Side-chain swaps in a minibinder against 3-oxoadipate enol-lactonase 2

The target is 3-oxoadipate enol-lactonase 2 from Pseudomonadota.

Target sequence: MLFCGRHPHKREIVNITPCPLVLIPGFMLDETLWQRFQTCLPAGWPVLHGALSGGKTIRDIARHLAETLPPRFVLVGFSLGGYIARQLAADYPQRAAALVLVASSLREDTEQQMASKQRAVQSLSAATFSGLSRTAIAGSLHPDRAADTALIAAIRQMGNRLGYAALASQSALRRADVPAAAIQCPTLVVAGAQDALRSLDEAQELTAAIAGATLQVLDGSGHMLPLEQPQALADTLVRWLNEQGID

Starting binder: MPRKRITAKQALDFLEAAVELVEDDDVPPGEISPRADELLVSIAAKYGHTDEELEELREEYRERRRRR

Predicted structure:
Amino acid sequence: MLFCGRHPHKREIVNITPCPLVLIPGFMLDETLWQRFQTCLPAGWPVLHGALSGGKTIRDIARHLAETLPPRFVLVGFSLGGYIARQLAADYPQRAAALVLVASSLREDTEQQMASKQRAVQSLSAATFSGLSRTAIAGSLHPDRAADTALIAAIRQMGNRLGYAALASQSALRRADVPAAAIQCPTLVVAGAQDALRSLDEAQELTAAIAGATLQVLDGSGHMLPLEQPQALADTLVRWLNEQGID
Amino acid sequence: MPRKRITAKQALDFLEAAVELVEDDDVPPGEISPRADELLVSIAAKYGHTDEELEELREEYRERRRRR
Repeated sequence: MLFCGRHPHKREIVNITPCPLVLIPGFMLDETLWQRFQTCLPAGWPVLHGALSGGKTIRDIARHLAETLPPRFVLVGFSLGGYIARQLAADYPQRAAALVLVASSLREDTEQQMASKQRAVQSLSAATFSGLSRTAIAGSLHPDRAADTALIAAIRQMGNRLGYAALASQSALRRADVPAAAIQCPTLVVAGAQDALRSLDEAQELTAAIAGATLQVLDGSGHMLPLEQPQALADTLVRWLNEQGID
Repeated sequence: MPRKRITAKQALDFLEAAVELVEDDDVPPGEISPRADELLVSIAAKYGHTDEELEELREEYRERRRRR
């Protein structure tokens, strides 16, 4: 019998389900943000979607999500959803196996930015709101996609489906005092190299605020990473989770 | 819901914030897009402006646009 030493060719396959991913969208975005990204994940990886509709504060939204989530999960928060994900990870450290922050930030709105949001919401209604402007959406994309009318329409339609009630509630969220230093789980920060809404400096600040966090910058994407670079985002996330031993 | 009176400056600040968020129309300086006018009518109704006050708001908005 011939046998080459030092080749552990067999691994015992443990019949366990991978830790589910909880995907949390950003401002005026719904679960379709993640549709392309999901098709790029390994088959059978459990995915859950976190909505932003469960509370009037980031802490209340995080608590509402925690009430329906399984005992253990990986959090993936996009932009505003990254603030909810950080709140979850800090408040439920035994349940958060890992945290992935995509195109997100540590920063709070300035008083002027908050006042402008409030003025816009007070000027609109369910009858007059049918989605964010196409110009604003185009400005969030990589320059090579700024004229991609189908992509812009898909993003606008998410806001239209969510409607004025979501606009009003999400615009009122205060982003101050969302934890970073208290987060204990392994953390990955992912930024688009051409993100005009959330700068590389913001991604570096966020990474520095969380112990042991690492930063990956993906070229060829503006702000809308899950739509603009779904395969690269999925590959980055899966590779990093494997490195952390998360299953 | 009770109406709350606002100044002309506040009304135009409200309009400009909403236009920044939702307007797609592109019109020359000194003009009001159909979308901006619809929003201004809605603001005026919400805050109790008269038809005369609404027309004054339109002209002030046209002036703001000319200065850009």

Every structure and outcome here comes from computation, not from measurement.

1. In which direction do P2A, F14E and A17G together shift affinity for the target? Prediction: Sharply upward. On binder helix 1, Phe14 lies against target Arg119 and Gln122, whereas Glu14 forms a salt bridge with Arg119. Ala17 rests on target Arg119 and Ala120, while Gly17 only grazes Gln112 and Ser116. The binder shifts, moving its Ala18 from target Leu124 onto Ser116 and Arg119. Binder loop position 2 makes no lasting contact either way. Charge pairing and a closer fit may both help, but their shares cannot be separated. This mutant becomes the parent, the design on which further swaps are made.

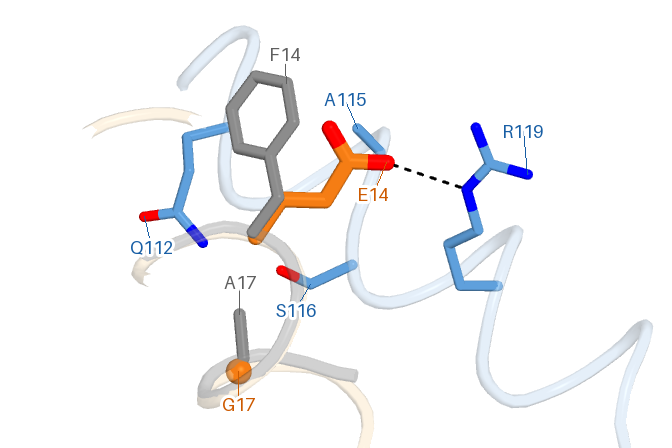
F14E and A17G, with the old binder laid onto the new pose, old side chains gray, new ones orange, and target Gln112, Ala115, Ser116 and Arg119 blue. The close-ups each come from a single predicted structure, whose polar contacts are dashed; a bond that most other predictions lack is treated as absent in the text.

2. Is the binder weaker than the parent after D25P? Prediction: Yes, far weaker. Asp25, in the binder loop after helix 1, makes a backbone hydrogen bond to target Thr135, and the mutant cannot be placed reliably on the target. Proline lacks an amide hydrogen and restricts the backbone, so it may disrupt this loop's fit. Asp25 stays.

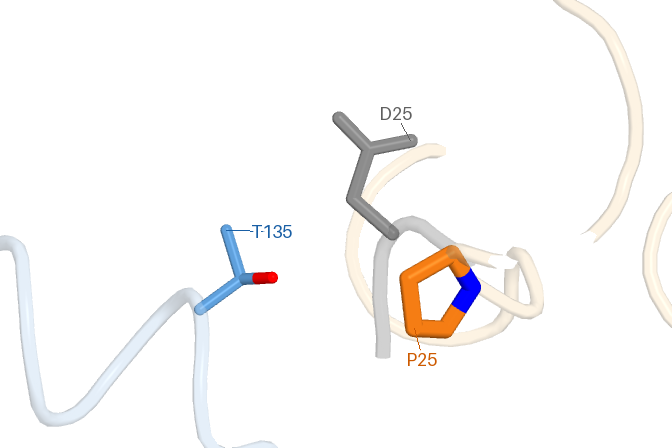
D25P laid onto the parent's pose, with target Thr135.

3. Would S42Y be worth keeping for binding? Prediction: No, binding declines steeply. Ser42 on binder helix 2 hydrogen-bonds to target Arg119. Tyrosine instead leans on that arginine and bonds to target Gln122, while binder Asp24 loses its packing against target Arg134. The long ring probably carries the hydroxyl past the partner that serine reaches. The parent is retained.

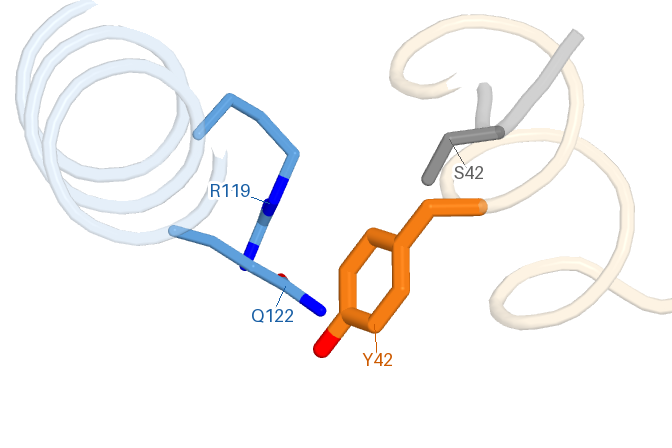
S42Y with target Arg119 and Gln122.

4. Which way does affinity move with E14I, A18N and V22I? Prediction: Far downward. In the parent's helix 1, Glu14 pairs with target Arg119, Ala18 nestles against Ser116, Arg119 and Ala120, and Val22 meets Ala120 and Leu124. The mutant has no dependable pose. Lost charge or added bulk could be responsible, and none of the swaps is kept.

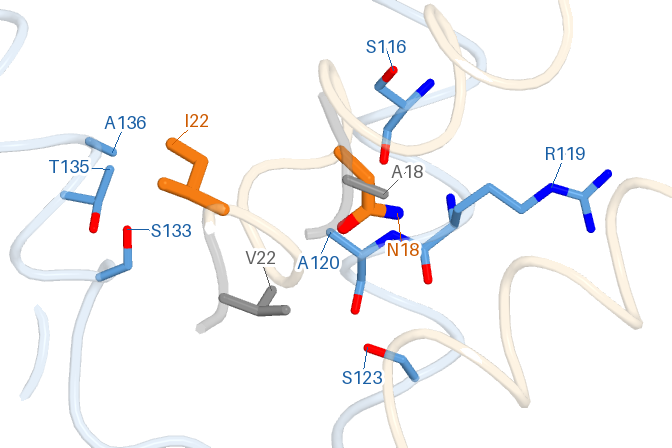
V22I and A18N on the parent's pose, with target Ser116, Arg119, Ala120 and Ser123.

5. Does D24N make a poorer binder than the parent? Prediction: Yes, it binds worse. Binder loop residue Asp24 packs against target Arg134, hydrogen-bonds to its backbone and forms a salt bridge with it. Asn24 keeps the backbone bond and hydrogen-bonds to target Arg134 and Arg156, but has no salt bridge. The two side chains are similar in size, so the negative charge appears to matter. Asp24 stays.

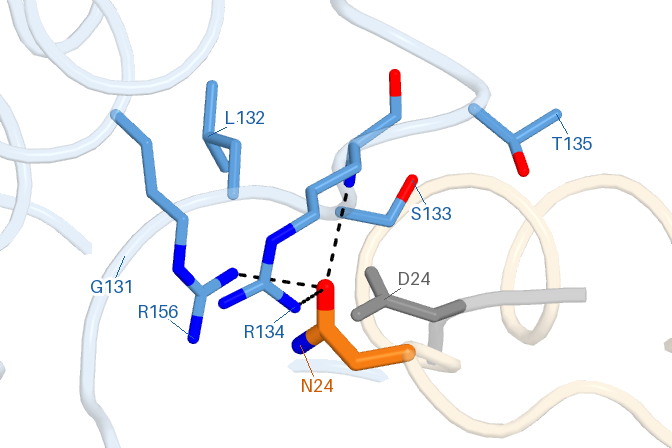
D24N with target Ser133, Arg134, Thr135 and Arg156.

6. If D13Y, A18I and L21G were adopted, would they be worth keeping? Prediction: No, binding falls greatly. All three lie on binder helix 1, where Asp13 contacts target Gln112, Ala18 sits against the target helix, and Leu21 covers target Lys117 and Ala120. No convincing complex emerges. Crowding at binder position 18 and lost packing at 21 are plausible but unseparated causes. The parent stands.

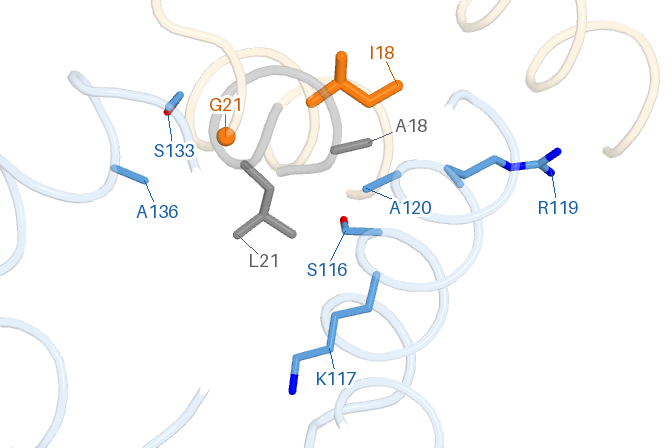
L21G and A18I on the parent's pose, with target Ser116, Lys117, Arg119 and Ala120.

7. In which direction do E20I, D25T and I43W shift affinity? Prediction: Steeply downward. The parent's Glu20 on helix 1 contacts target Ser133 and Ala136, its loop Asp25 bonds to Thr135, and its Ile43 on helix 2 rests on Arg119. With three regions altered and no trustworthy pose, no single swap can be blamed. All are discarded.

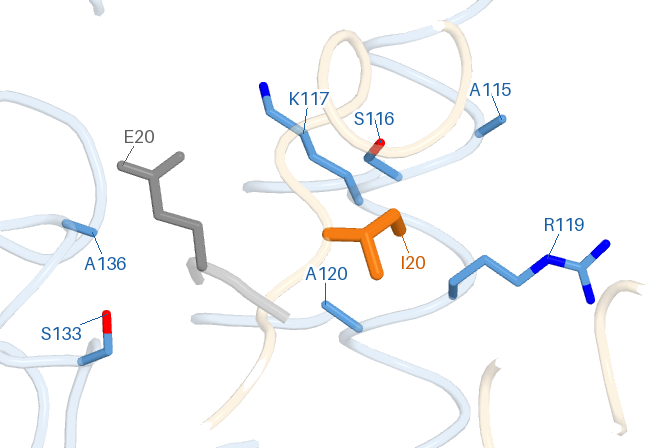
E20I on the parent's pose, with target residues including Ser133 and Ala136.

8. Is the binder weaker than the parent after I43Q? Prediction: Yes, much weaker. Ile43 on binder helix 2 presses against target Arg119, and with glutamine the binder's placement becomes uncertain. Arginine has a hydrocarbon stem as well as a charged tip, so a nonpolar neighbor may support it better than a flexible amide does. Ile43 stays.

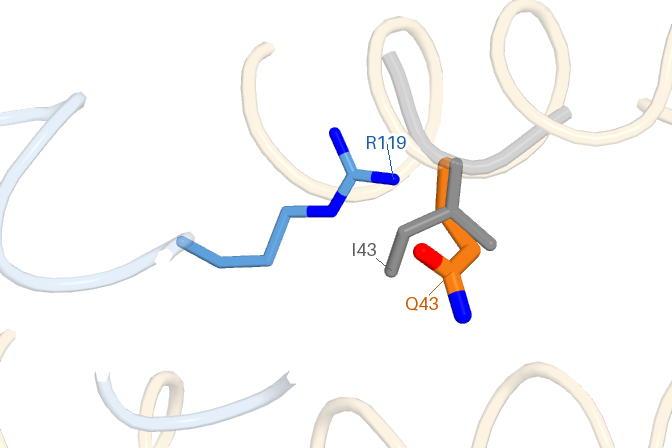
I43Q on the parent's pose, with target Arg119.

9. Would L21E, R35L and K46D be worth keeping together? Prediction: No, binding declines. On binder helix 1, Glu21 keeps leucine's backbone bond to target Ser133 but trades packing on Lys117 and Ala120 for Leu132. On helix 2, Leu35 only brushes target Ser123, where Arg35 packs. Binder Asp46 replaces a like-charge encounter with a salt bridge to target Arg119, and binder Asp24 gains one to Arg156. The lost packing may outweigh these gains. The parent is unchanged.

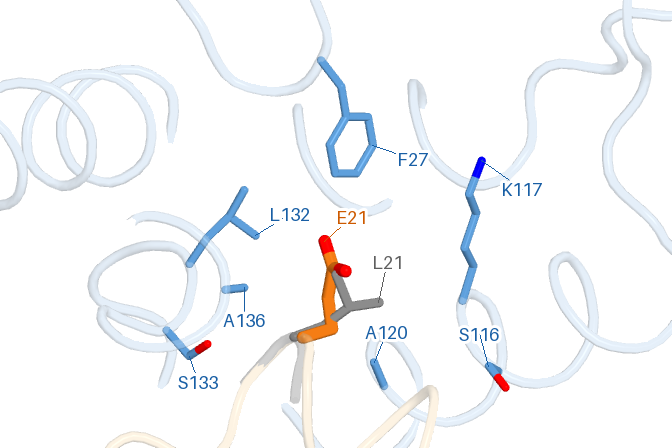
L21E with target Lys117, Ala120, Leu132 and Ser133.

10. Which way do E14Y, G17A and T50D move affinity? Prediction: Downward. Binder Tyr14 gives up the salt bridge and lies on target Arg119 and Gln122, while Ala17 meets Arg119 and Ala120. The pose shifts toward the starting arrangement, with binder Ala18 back on target Leu124. Binder loop position 50 has no stable contact before or after, so the helix 1 swaps are the likelier cause. None is kept.

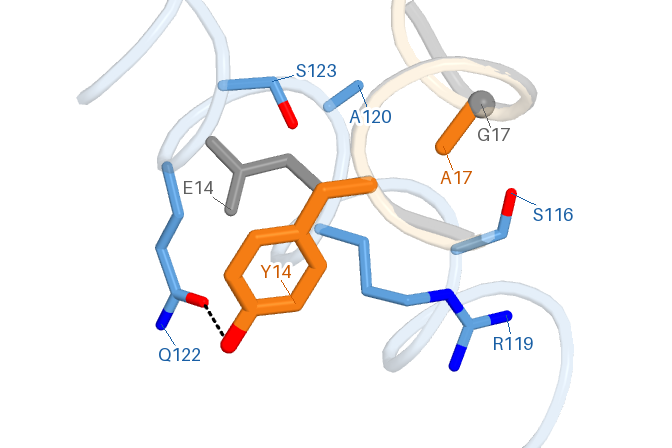
E14Y and G17A, with the old binder laid onto the new pose, beside target Arg119, Ala120, Gln122 and Ser123.

11. Do E14Q, D24Q and I43E make a poorer binder than the parent? Prediction: Yes, far poorer. The binder loses the charges that pair with target Arg119 and Arg134, along with the isoleucine that rests on Arg119, and no reliable pose is found. Single swaps at binder positions 24 and 43 are already unfavorable, so the part played by E14Q is unknown. The parent stands.

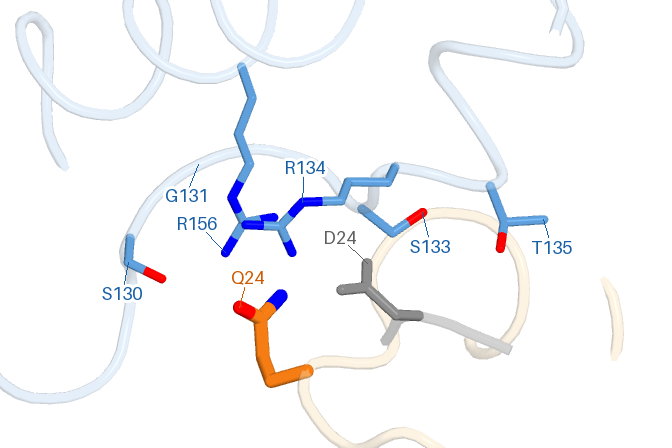
D24Q on the parent's pose, with target Ser133, Arg134, Thr135 and Arg156.

12. If E20G, E23Q and D25P were adopted, would binding benefit? Prediction: No, it declines sharply. The parent's Glu20 contacts target Ser133 and Ala136, its loop Glu23 skims Ser133 and Thr135, and its Asp25 bonds to Thr135. The mutant's placement is unresolved. D25P does this alone and may suffice here, though glycine could also loosen helix 1. These swaps are dropped.

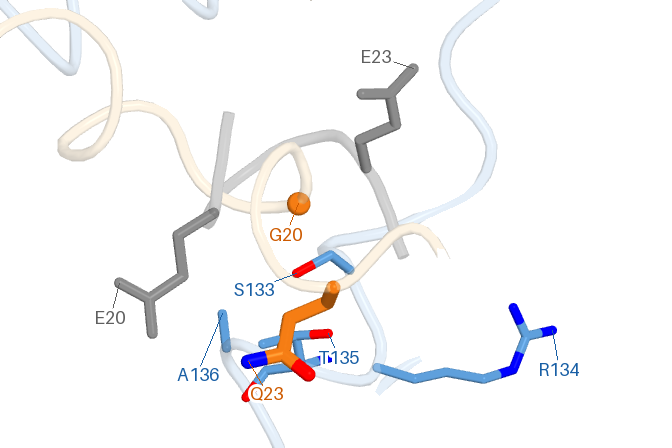
E20G and E23Q on the parent's pose, with target Ser133, Arg134, Thr135 and Ala136.

13. In which direction do D13H, G17N and A18F shift affinity? Prediction: Strongly downward. In the parent's helix 1, Asp13 touches target Gln112, while Gly17 and Ala18 present very little bulk near target Ser116. Larger side chains may hold the two helices apart, although there is no dependable pose to confirm it. The parent is retained.

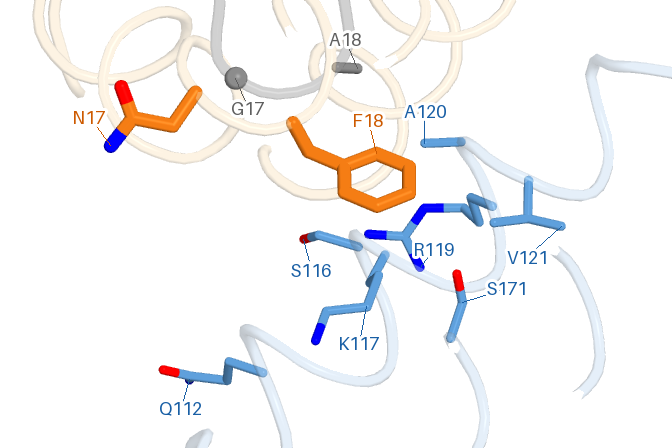
A18F and G17N with target Gln112, Ser116, Arg119 and Ala120.

14. Is the binder weaker than the parent after L21A, E23L and Y47F? Prediction: Yes, by a wide margin. Binder Leu21 packs against target Lys117 and Ala120, whereas binder Glu23 makes only glancing contact and Tyr47 on helix 2 has no steady partner. The mutant cannot be positioned with confidence. Shortening Leu21 is the likeliest cause, but it is not tested alone. Nothing carries forward.

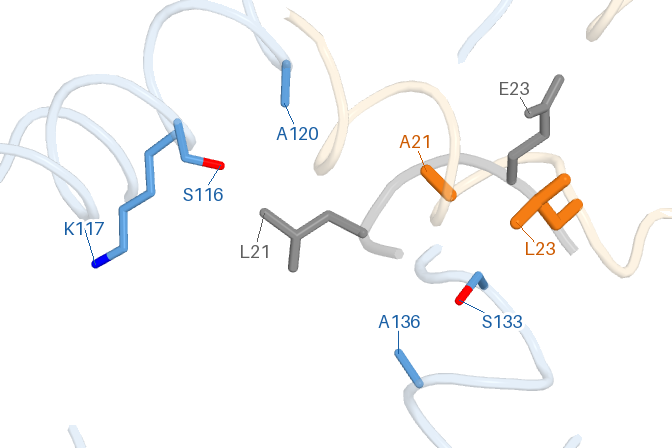
L21A and E23L with target Lys117, Ala120, Ser133 and Ala136.

15. Would I43V be worth keeping for binding? Prediction: No, binding drops greatly. Valine is nonpolar and branched like binder Ile43, yet the mutant has no settled pose. Together with I43Q, this suggests that packing on target Arg119 needs reach as well as nonpolar character, though that contact hardly explains so large an effect. Ile43 stays.

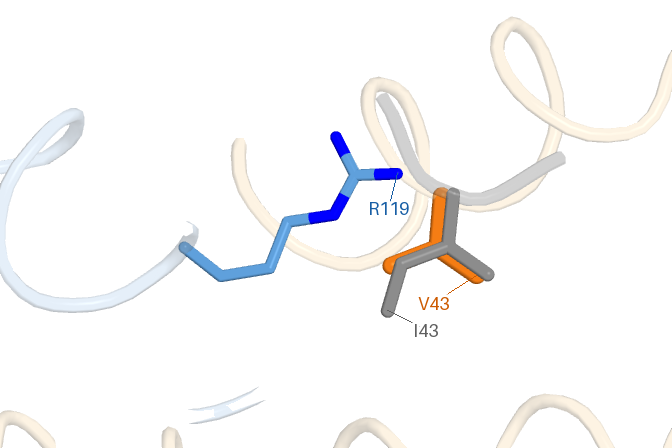
I43V on the parent's pose, with target Arg119.

16. Which way does K46E move affinity? Prediction: Upward. Lys46 on binder helix 2 puts a positive charge near target Arg119, and Glu46 forms a salt bridge with it instead. Turning repulsion into attraction probably explains the gain. The similar bridge from K46D in mutant 9 may be masked by its companion swaps, or aspartate may fit less well. The K46E mutant becomes the parent.

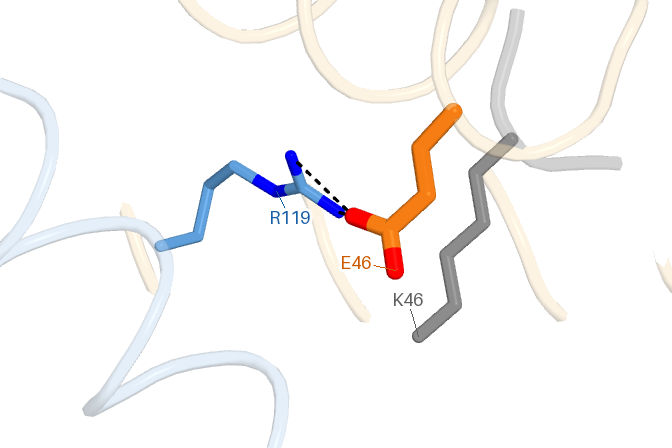
K46E with target Arg119.

17. Does G17A make a poorer binder than the parent? Prediction: Yes, much poorer. Gly17 on binder helix 1 lightly touches target Gln112 and Ser116. Ala17 grazes only Ser116, and binder Asp13 loses both its backbone hydrogen bond and its packing with Gln112. Even a methyl group seems to hinder close approach in this pose; the earlier designs with Ala17 sit differently on the target. Gly17 stays.

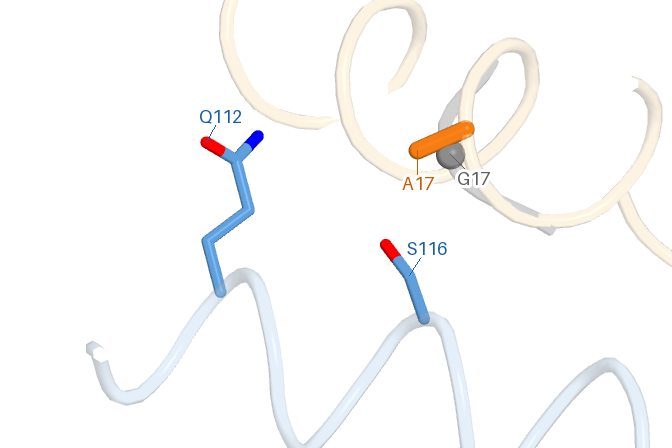
G17A with target Gln112 and Ser116.

18. If E14Q, G17I and Y47R were adopted, would they be worth keeping? Prediction: No, binding declines severely. The binder loses the charge that pairs Glu14 with target Arg119, gains bulk at position 17, and acquires a positive charge where its Tyr47 brushes Arg119. No credible pose results. Any of these could contribute, with G17A pointing to bulk as one cause. The parent stands.

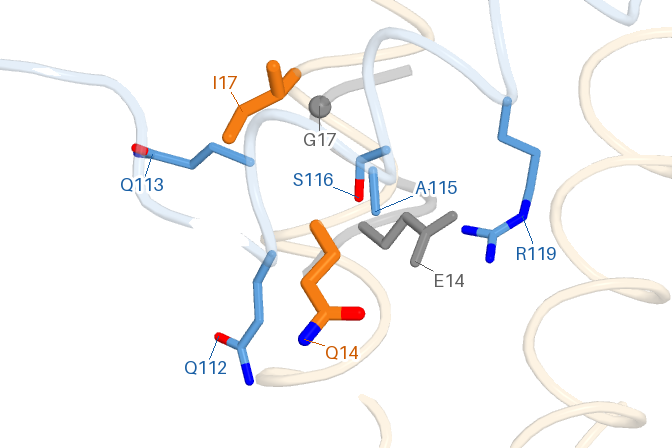
E14Q and G17I with target Gln112, Ala115, Ser116 and Arg119.

The best design overall is mutant 16, which carries P2A, F14E, A17G and K46E. Its interface is modelled with confidence, and it is predicted to bind far better than the starting binder.

Final binder: MARKRITAKQALDELEGAVELVEDDDVPPGEISPRADELLVSIAAEYGHTDEELEELREEYRERRRRR

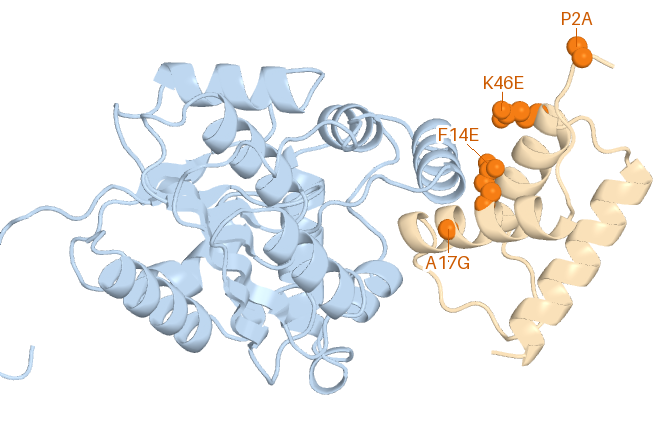
The whole final complex, with the target pale blue, the binder pale orange and side chains that differ from the start as orange spheres.

The predictions favor a binder that surrounds target Arg119 with complementary side chains: glutamates at binder positions 14 and 46, a small hydrogen-bonding serine at 42, and nonpolar packing from Leu39 and Ile43. They also favor aspartate at binder position 24, facing target Arg134 and Arg156.

Along binder helix 1, they favor glycine at 17, which appears to let Asp13 reach target Gln112, and probably a small residue at 18. Nonpolar Leu21 and Val22 cover target Lys117, Ala120 and Leu124, while the backbone at binder positions 20 and 21 bonds to target Ser133. The preferences at 18, 21 and 22 are less certain because they rest on combined swaps. On the binder, the predictions argue against bulk at 17 or 42, a neutral amide at 24, proline at 25, a shorter or polar residue at 43, and a positive charge at 46.